Interviewer: A tyrosine sits on a helix beside an exposed strand in our target, the hydrogenase maturation factor HypA from the Bacteroidota/Chlorobiota group.

The target sequence is: MHELSIAQNIVEIIHQYVPAAERDRVRSVFTTVGEHSGIVADSLTFSYQAITAATDLQRSMLVIEPQPFIIRCSACGTESRTEMGSIQCPACRAVETTVLSGTELRVREIELEDEPQEQS

The starting nanobody is: QVQLQESGGGLVQPGGSLRLSCAASGDISYAESTGWYRQSPGKQRELVATILSGGITIHVYSVKGRFTISRENAKNAWYLQMNSLKPEDTGVYYCHALSIGDPPSWGQGTQVTVSS

Modelled complex:
């Protein structure tokens, strides 16, 4: 289960950076997922919900931020968003291209609920 | 342990903007987190936002879309851009830094007052 292992790694990142006493305040986890990362976003979201159920993260939500697949052509210099992970330049049809984005997976931001106002 | 100095606080009308700066006395490139806390009168100090060494940010919901944290290691500094300020943002803002194995470093605080 590729997405299950990824969800476990995201939970480990949360545990590394959010103290245990604050984990029930985690609201949203914004995660950048490249269009050509090999990750099915709905499967990742489902896996995250499954492993966080009945834990201190059960109220948290994984928020997927798609990153477009973009290449730069060495022959003509054009930067293009392509479909299906194509590395062929749509302007000049060369295949000497460099991938600039769209293969990444990373946690970008963690959002916490505010602390209750009556605490002092 | 580095010494931290805040600047940029002040009095501003609701809807206004302020930019807080924190200057560190030493190299912050190894700090695990650099961030901002605030304390209103009679309340405990609370996290506002922090930026981690790997670039992950943490912020509280009440500042979503209004506050932006950034960090310039080359200048030993980090910043809080505060837009669309509300009276409930009033408080003393403290910069904060944490490195593995060290006690946390805190600034002395800068007052932010949002009032008409």
């Amino acid at each position: 289960m590729h997405e299950l292992s990824i969800a476990q790694n995201i939970v480990e990142i949360i545990h590394q950076y959010v103290p245990a006493a604050e984990r029930d305040r985690v609201r949203s986890v914004f995660t950048t997922v490249g269009e050509h990362s090999g990750i099915v976003a709905d499967s990742l979201t489902f896996s995250y919900q499954a492993i966080t159920a009945a834990t201190d993260l059960q109220r948290s939500m994984l928020v997927i931020e798609p990153q477009p697949f973009i290449i730069r052509c060495s022959a003509c210099g054009t930067e293009s968003r392509t479909e299906m992970g194509s590395i062929q330049c749509p302007a000049c049809r060369a295949v000497e291209t460099t991938v600039l984005s769209g293969t990444e997976l990373r946690v970008r931001e963690i959002e916490l609920e505010d602390e209750p106002q009556e605490q002092s | 342990q580095v010494q931290l100095q805040e600047s940029g606080g002040g009095l501003v009308q609701p809807g206004g903007s302020l930019r807080l700066s924190c200057a560190a006395s030493g190299d912050i490139s190894y700090a695990e987190s650099t961030g901002w806390y605030r304390q209103s009168p009679g309340k405990q100090r609370e996290l506002v936002a922090t930026i981690l060494s790997g670039g992950i940010t943490i912020h509280v919901y009440s500042v979503k879309g209004r506050f932006t944290i950034s960090r310039e290691n080359a200048k030993n500094a980090w910043y809080l851009q505060m837009n669309s300020l509300k009276p409930e943002d009033t408080g003393v803002y403290y910069c904060h830094a944490l490195s593995i194995g060290d006690p946390p470093s805190w600034g002395q605080g800068t007052q932010v007052t949002v009032s008409s």

How do they meet?

Designer: Every structure and effect here is computed from a predicted interface, not measured. Numbering runs sequentially along each chain, without an antibody scheme. The nanobody's T57 and H59 in CDR2, and Y61 in the framework, pair backbone to backbone with the target strand at R108, I110 and L112. That tyrosine, target Y17, touches binder L52 and I56. I56 also reaches target V107 and I110, while binder I58 rests on L112.

Interviewer: What happens with the nanobody mutations L52→D + T57→A + I58→F?

Designer: Predicted affinity decreases sharply, and the variant cannot be placed reliably. Aspartate may be a poor substitute for leucine against target Y17, but the three effects cannot be separated.

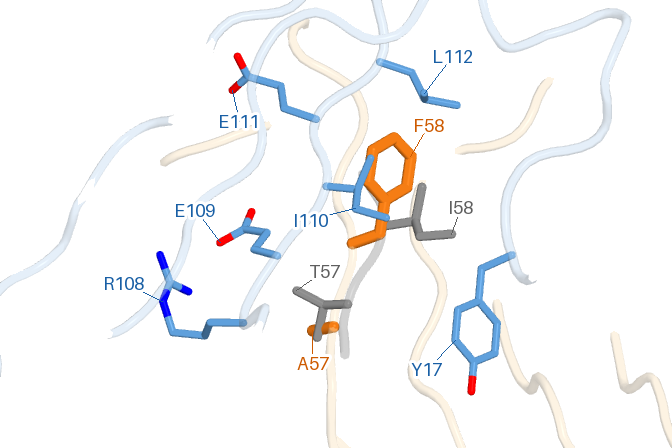
I58→F and T57→A are overlaid on the parent pose near target Y17 and R108 to L112, with old side chains gray, new ones orange and target residues blue. The close-ups each come from a single predicted structure, whose polar contacts are dashed; the description keeps to bonds found in a majority of the models.

Interviewer: And I56→E + T57→K + H59→V, again from the start?

Designer: This is expected to be a far weaker binder, with no dependable pose. Glutamate would bring charge into a hydrophobic patch, and valine cannot make histidine's side-chain hydrogen bonds to target E109 and E111.

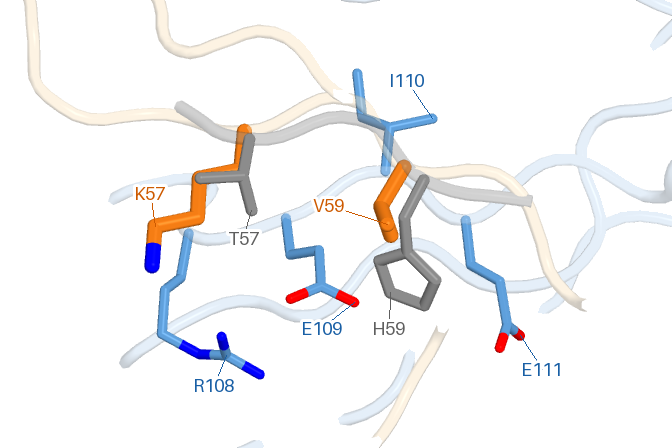
H59→V and T57→K are shown along target R108 to E111.

Interviewer: What about A31→L + L52→F + T57→I?

Designer: Computed binding goes up greatly, making this the parent sequence. I57 keeps the backbone bonds and adds packing against target E109, plausibly along its carbon stem. F52 still touches target Y17, now joined by binder I58, and binder Q44 gains a hydrogen bond to target Q117. L31 has no steady contact, though no mutation is tested alone.

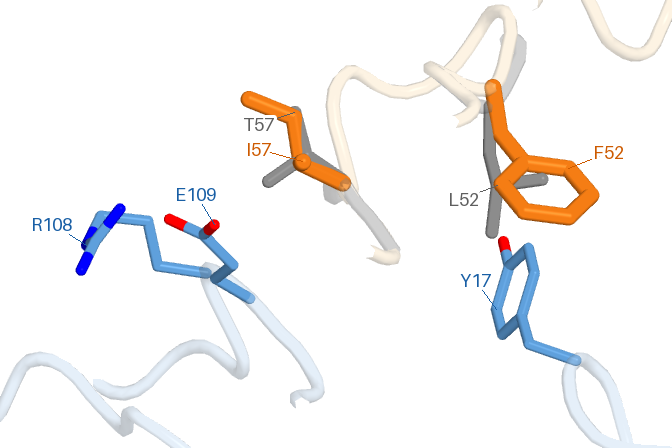
T57→I and L52→F appear with target Y17, R108 and E109.

Interviewer: From there, F52→Y + G55→F + I57→L?

Designer: That step is predicted to impair binding. Y52 and L57 keep their predecessors' contacts, and F55, like glycine, only grazes target R108. The cost may lie elsewhere: binder Q44 and E46 lose hydrogen bonds to target Q117, and H59 loses one to target E111.

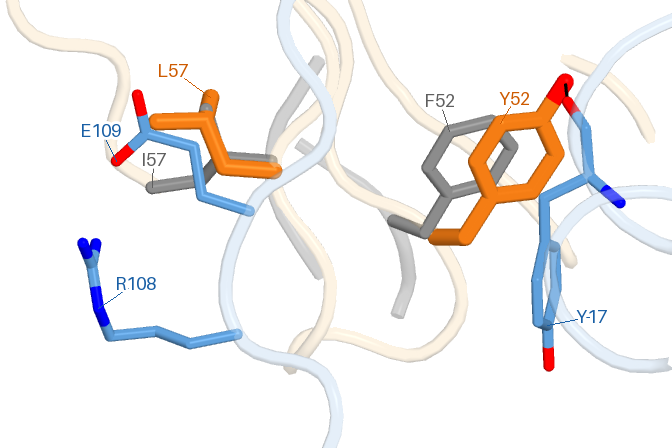
I57→L and F52→Y are drawn beside target Y17, R108 and E109.

Interviewer: How does G55→S + I58→L + G101→S fare?

Designer: Computed binding goes down steeply, leaving no trustworthy complex. I58 lay against target Y17 and L112, where leucine's different branching may fit poorly. Replacing either glycine could also alter a loop, although G101, in CDR3, had no steady contact.

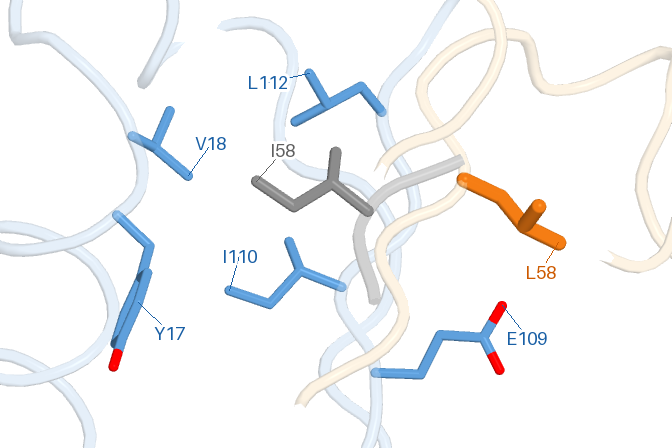
I58→L is overlaid on the parent pose near target Y17, V18 and L112.

Interviewer: And F52→Y + I56→T + I58→T?

Designer: It is predicted to be very harmful. Y52 and T56 gain hydrogen bonds to the backbone of target Y17 and V107, respectively, but T58 loses contact with Y17, and the bonds to target Q117 disappear. New polar contacts apparently do not repay the lost hydrophobic bulk.

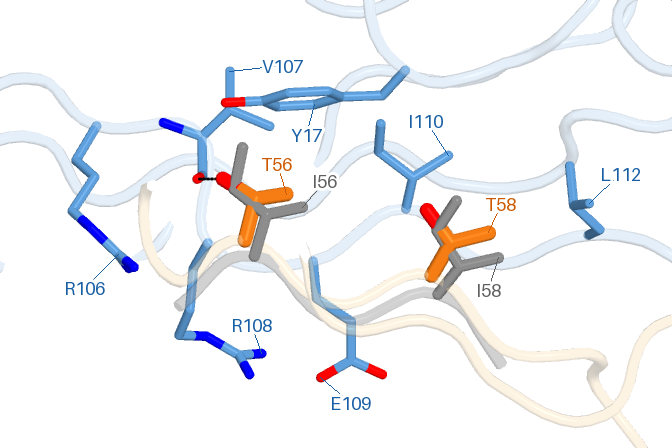
I56→T and I58→T are shown with target Y17, V107, I110 and L112.

Interviewer: What does G55→Y + I56→Q + H59→Y do?

Designer: Predicted affinity decreases greatly, and the binding geometry is uncertain. Glutamine may be too polar for isoleucine's place against target Y17 and V107, and tyrosine may not fit where histidine bonded to the target's glutamates.

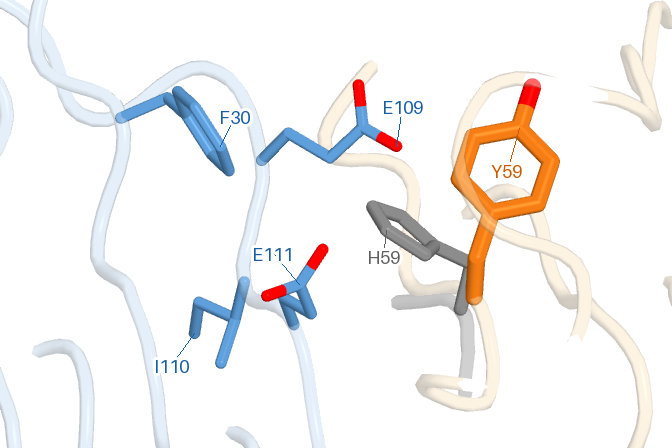
H59→Y is overlaid on the parent pose near target F30, E109 and E111.

Interviewer: Suppose the step is F52→Y + I56→T + I57→N?

Designer: A much weaker binder is expected, and no convincing pose emerges. The two isoleucines covered target Y17, V107 and E109, so making both polar probably removes packing that supports the strand pairing.

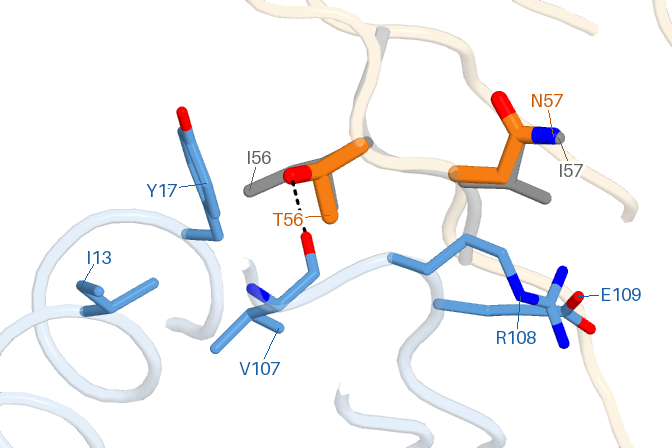
I56→T and I57→N appear beside target Y17, V107 and E109.

Interviewer: And F52→M + I56→N + H59→I?

Designer: Computed binding goes far down, with no reliable placement. Asparagine likely suits the patch at target Y17 and V107 poorly, while isoleucine's side chain offers no hydrogen bonds to target E109 or E111.

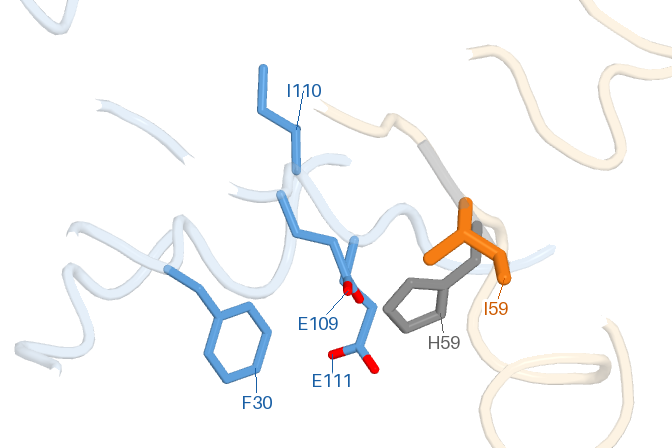
H59→I is drawn with target F30 and E109 to E111.

Interviewer: What comes of E32→K + F52→Q + I56→L?

Designer: This is expected to be a stronger binder, and it becomes the parent sequence. E32, in CDR1, had no steady contact, whereas K32 hydrogen-bonds to the backbone of target Q16 and leans on Y17. Q52 retains contact with Y17, and L56 touches target I110 as well as Y17 and V107. Together these seem to outweigh binder Q44 losing its bond to target Q117, and binder K64 its packing against E111.

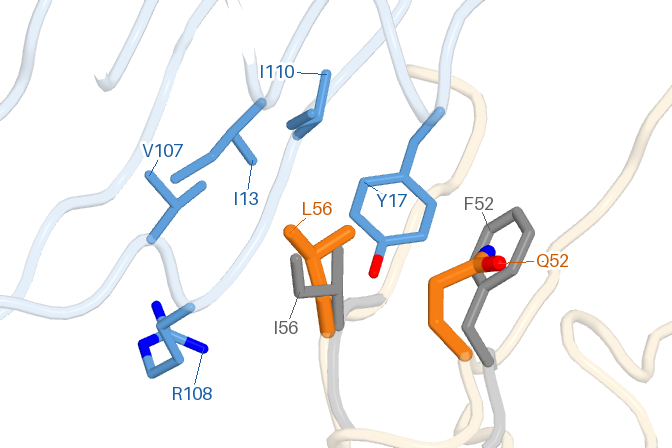
I56→L and F52→Q are shown near target Y17, V107 and I110.

Interviewer: On that parent, L56→P + I57→Y + I58→L?

Designer: The combination is predicted to impair binding severely, and the new contacts cannot be trusted. Proline would shrink the side chain that spanned target Y17, V107 and I110, and might distort the backbone beside the paired strand.

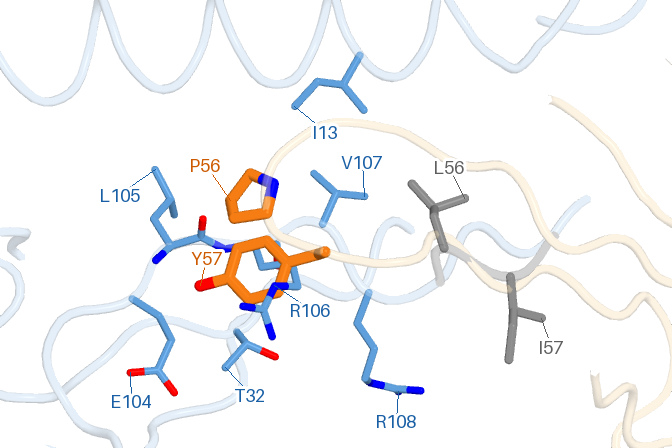
L56→P and I57→Y are overlaid on the parent pose near target I13, V107 and R108.

Interviewer: What about G55→Y + L56→P + I57→Y?

Designer: Predicted affinity again decreases sharply, without a settled pose. Keeping I58 does not rescue this variant, which casts suspicion on the shared proline and tyrosine without distinguishing them.

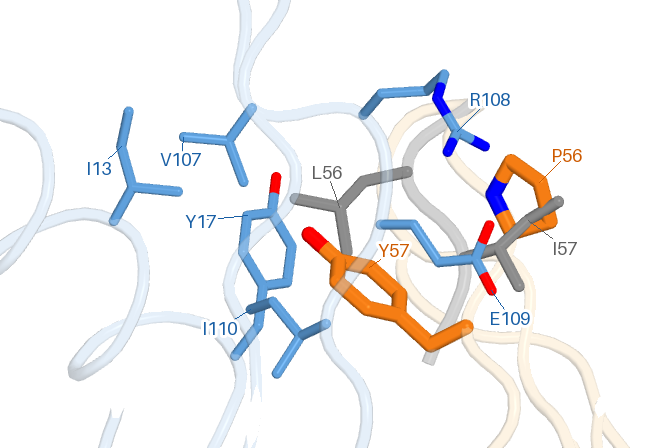
I57→Y and L56→P are overlaid on the parent pose beside target Y17 and V107 to I110.

Interviewer: And K32→R + G55→H + I57→L?

Designer: Computed binding goes down. Arginine only brushes target Q16 and Y17, giving up lysine's hydrogen bond, which may explain the decline. H55 skims target R106 and R108, and L57 preserves the strand contacts. A new bond from binder S53 to target Y17 and extra packing by L56 do not compensate.

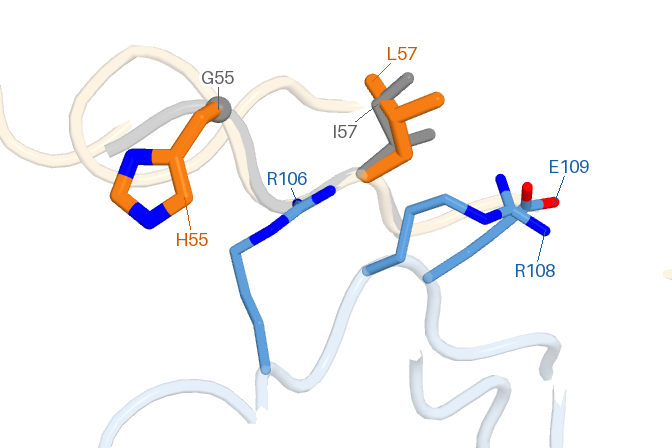
I57→L and G55→H appear with target R106, R108 and E109.

Interviewer: How about K32→H + L56→R + I58→L?

Designer: That is predicted to be very harmful, and no credible complex forms in the model. Arginine would put a long, charged chain in leucine's hydrophobic seat, and histidine may not reach the backbone of target Q16.

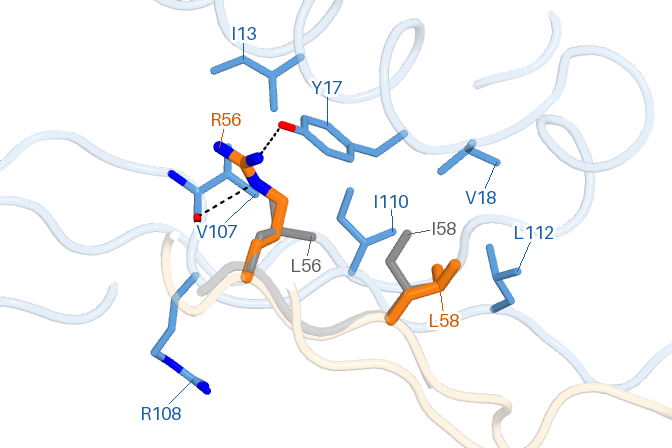
L56→R and I58→L are drawn near target Y17, V107, I110 and L112.

Interviewer: What follows from K32→F + G55→E + H59→Y?

Designer: Predicted affinity decreases. F32 touches target Y17 but loses the bond to Q16. Y59 keeps the backbone pairing but loses histidine's bond to target E109 and its packing against E109 and E111. Those losses probably matter, and E55 forms no salt bridge with nearby target R108.

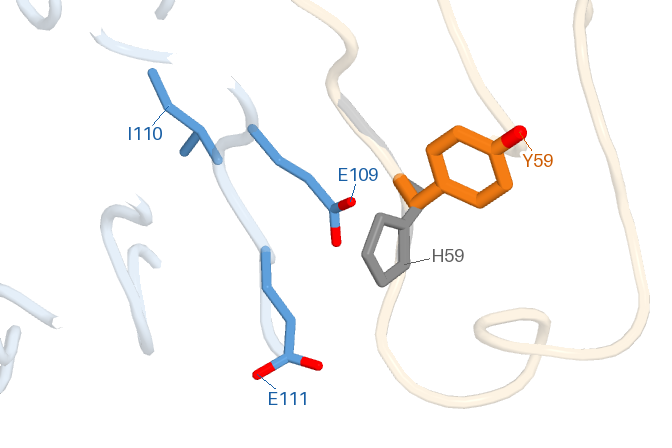
H59→Y is shown beside target E109, I110 and E111.

Interviewer: And L56→F + I57→G + I58→M?

Designer: This is expected to be a far weaker binder, with its position unresolved. Glycine removes the side chain that lay on target E109 and may loosen the strand, while phenylalanine could crowd leucine's site.

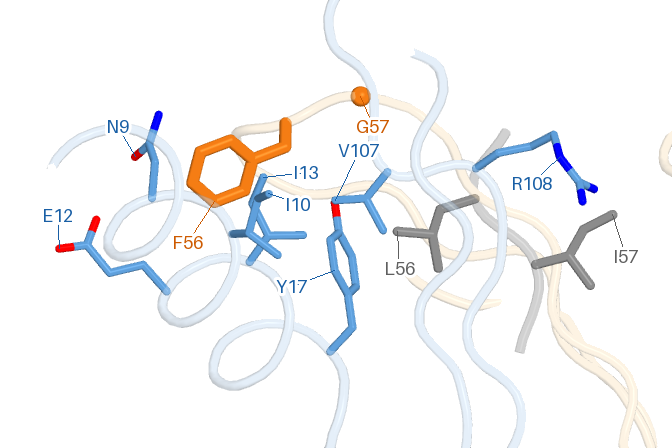
L56→F and I57→G are overlaid on the parent pose near target I13, Y17 and V107.

Interviewer: What of L56→V + I57→T + I58→T?

Designer: Computed binding goes down greatly, and no pose is dependable. Valine and threonine generally favor strands, so the likelier problem is too little hydrophobic surface against target Y17, I110 and L112.

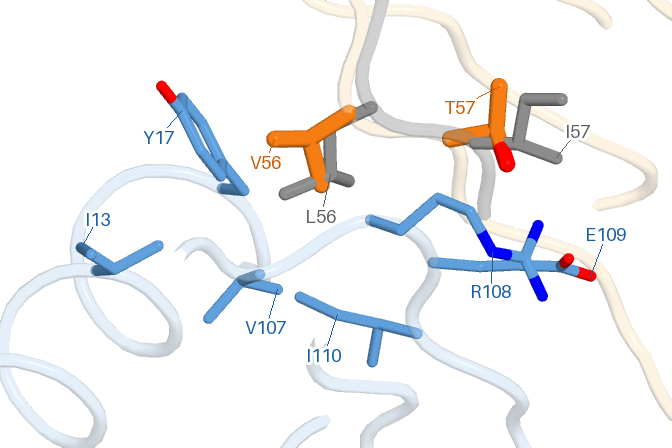
L56→V and I57→T appear with target Y17 and V107 to I110.

Interviewer: How does Q52→L + I58→F + H59→K compare?

Designer: It is predicted to be harmless, about level with the parent sequence, which stays. L52 still touches target Y17, F58 adds target V18 and I110, and K59 forms a salt bridge with target E109. Losses may offset this: binder K32 no longer rests on Y17, and binder K64 loses its salt bridge to target E111.

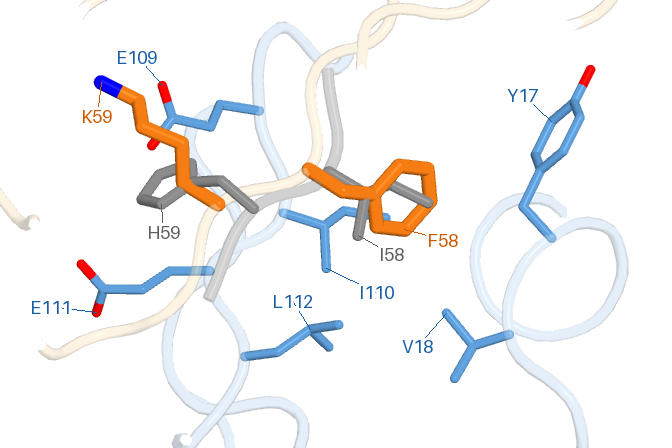
H59→K and I58→F are drawn with target Y17, V18 and E109 to L112.

Interviewer: And L56→Y + I58→Y + H59→N?

Designer: Predicted affinity decreases steeply, with no reliable arrangement to inspect. Two tyrosines may be too bulky or polar for the surface between target Y17 and the strand, and asparagine may not reproduce histidine's contacts with the glutamates.

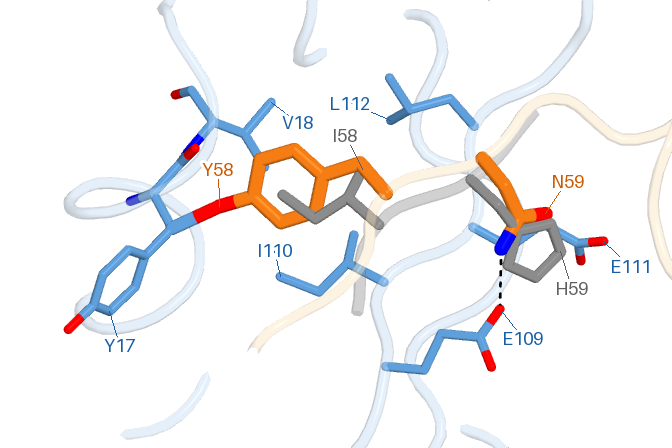
H59→N and I58→Y are shown near target Y17, V18 and E109 to L112.

Interviewer: Which design is best overall?

Designer: The one carrying A31→L + E32→K + L52→Q + I56→L + T57→I. It has a confidently modelled interface and is expected to be a much stronger binder than the start.

Its sequence is: QVQLQESGGGLVQPGGSLRLSCAASGDISYLKSTGWYRQSPGKQRELVATIQSGGLIIHVYSVKGRFTISRENAKNAWYLQMNSLKPEDTGVYYCHALSIGDPPSWGQGTQVTVSS

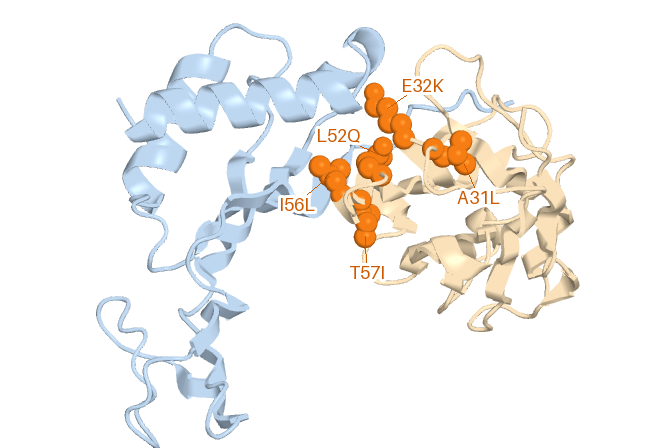
The whole final complex shows the target in pale blue and the binder in pale orange, with side chains that differ from the start as orange spheres.

Interviewer: So what does this target want from a binder?

Designer: The predictions favor backbone pairing from binder positions 57, 59 and 61 to target R108, I110 and L112, with hydrophobic packing alongside. That means leucine or isoleucine at 56 and isoleucine at 57 and 58, though phenylalanine at 58 is tolerated in one combination. Facing target E109, they favor histidine at 59, or lysine in that same combination. Lysine at 32 reaches the backbone of target Q16, while 52 can meet Y17 with leucine, phenylalanine or glutamine. Framework S62 and K64 add polar contacts to target D114 and E111.

They disfavor polar, charged, aromatic or proline residues at 56, and reduced bulk across 56 to 58. Every step replacing G55 or putting leucine at 58 also lowers computed binding. Because the mutations always come in groups, each of these preferences remains an inference.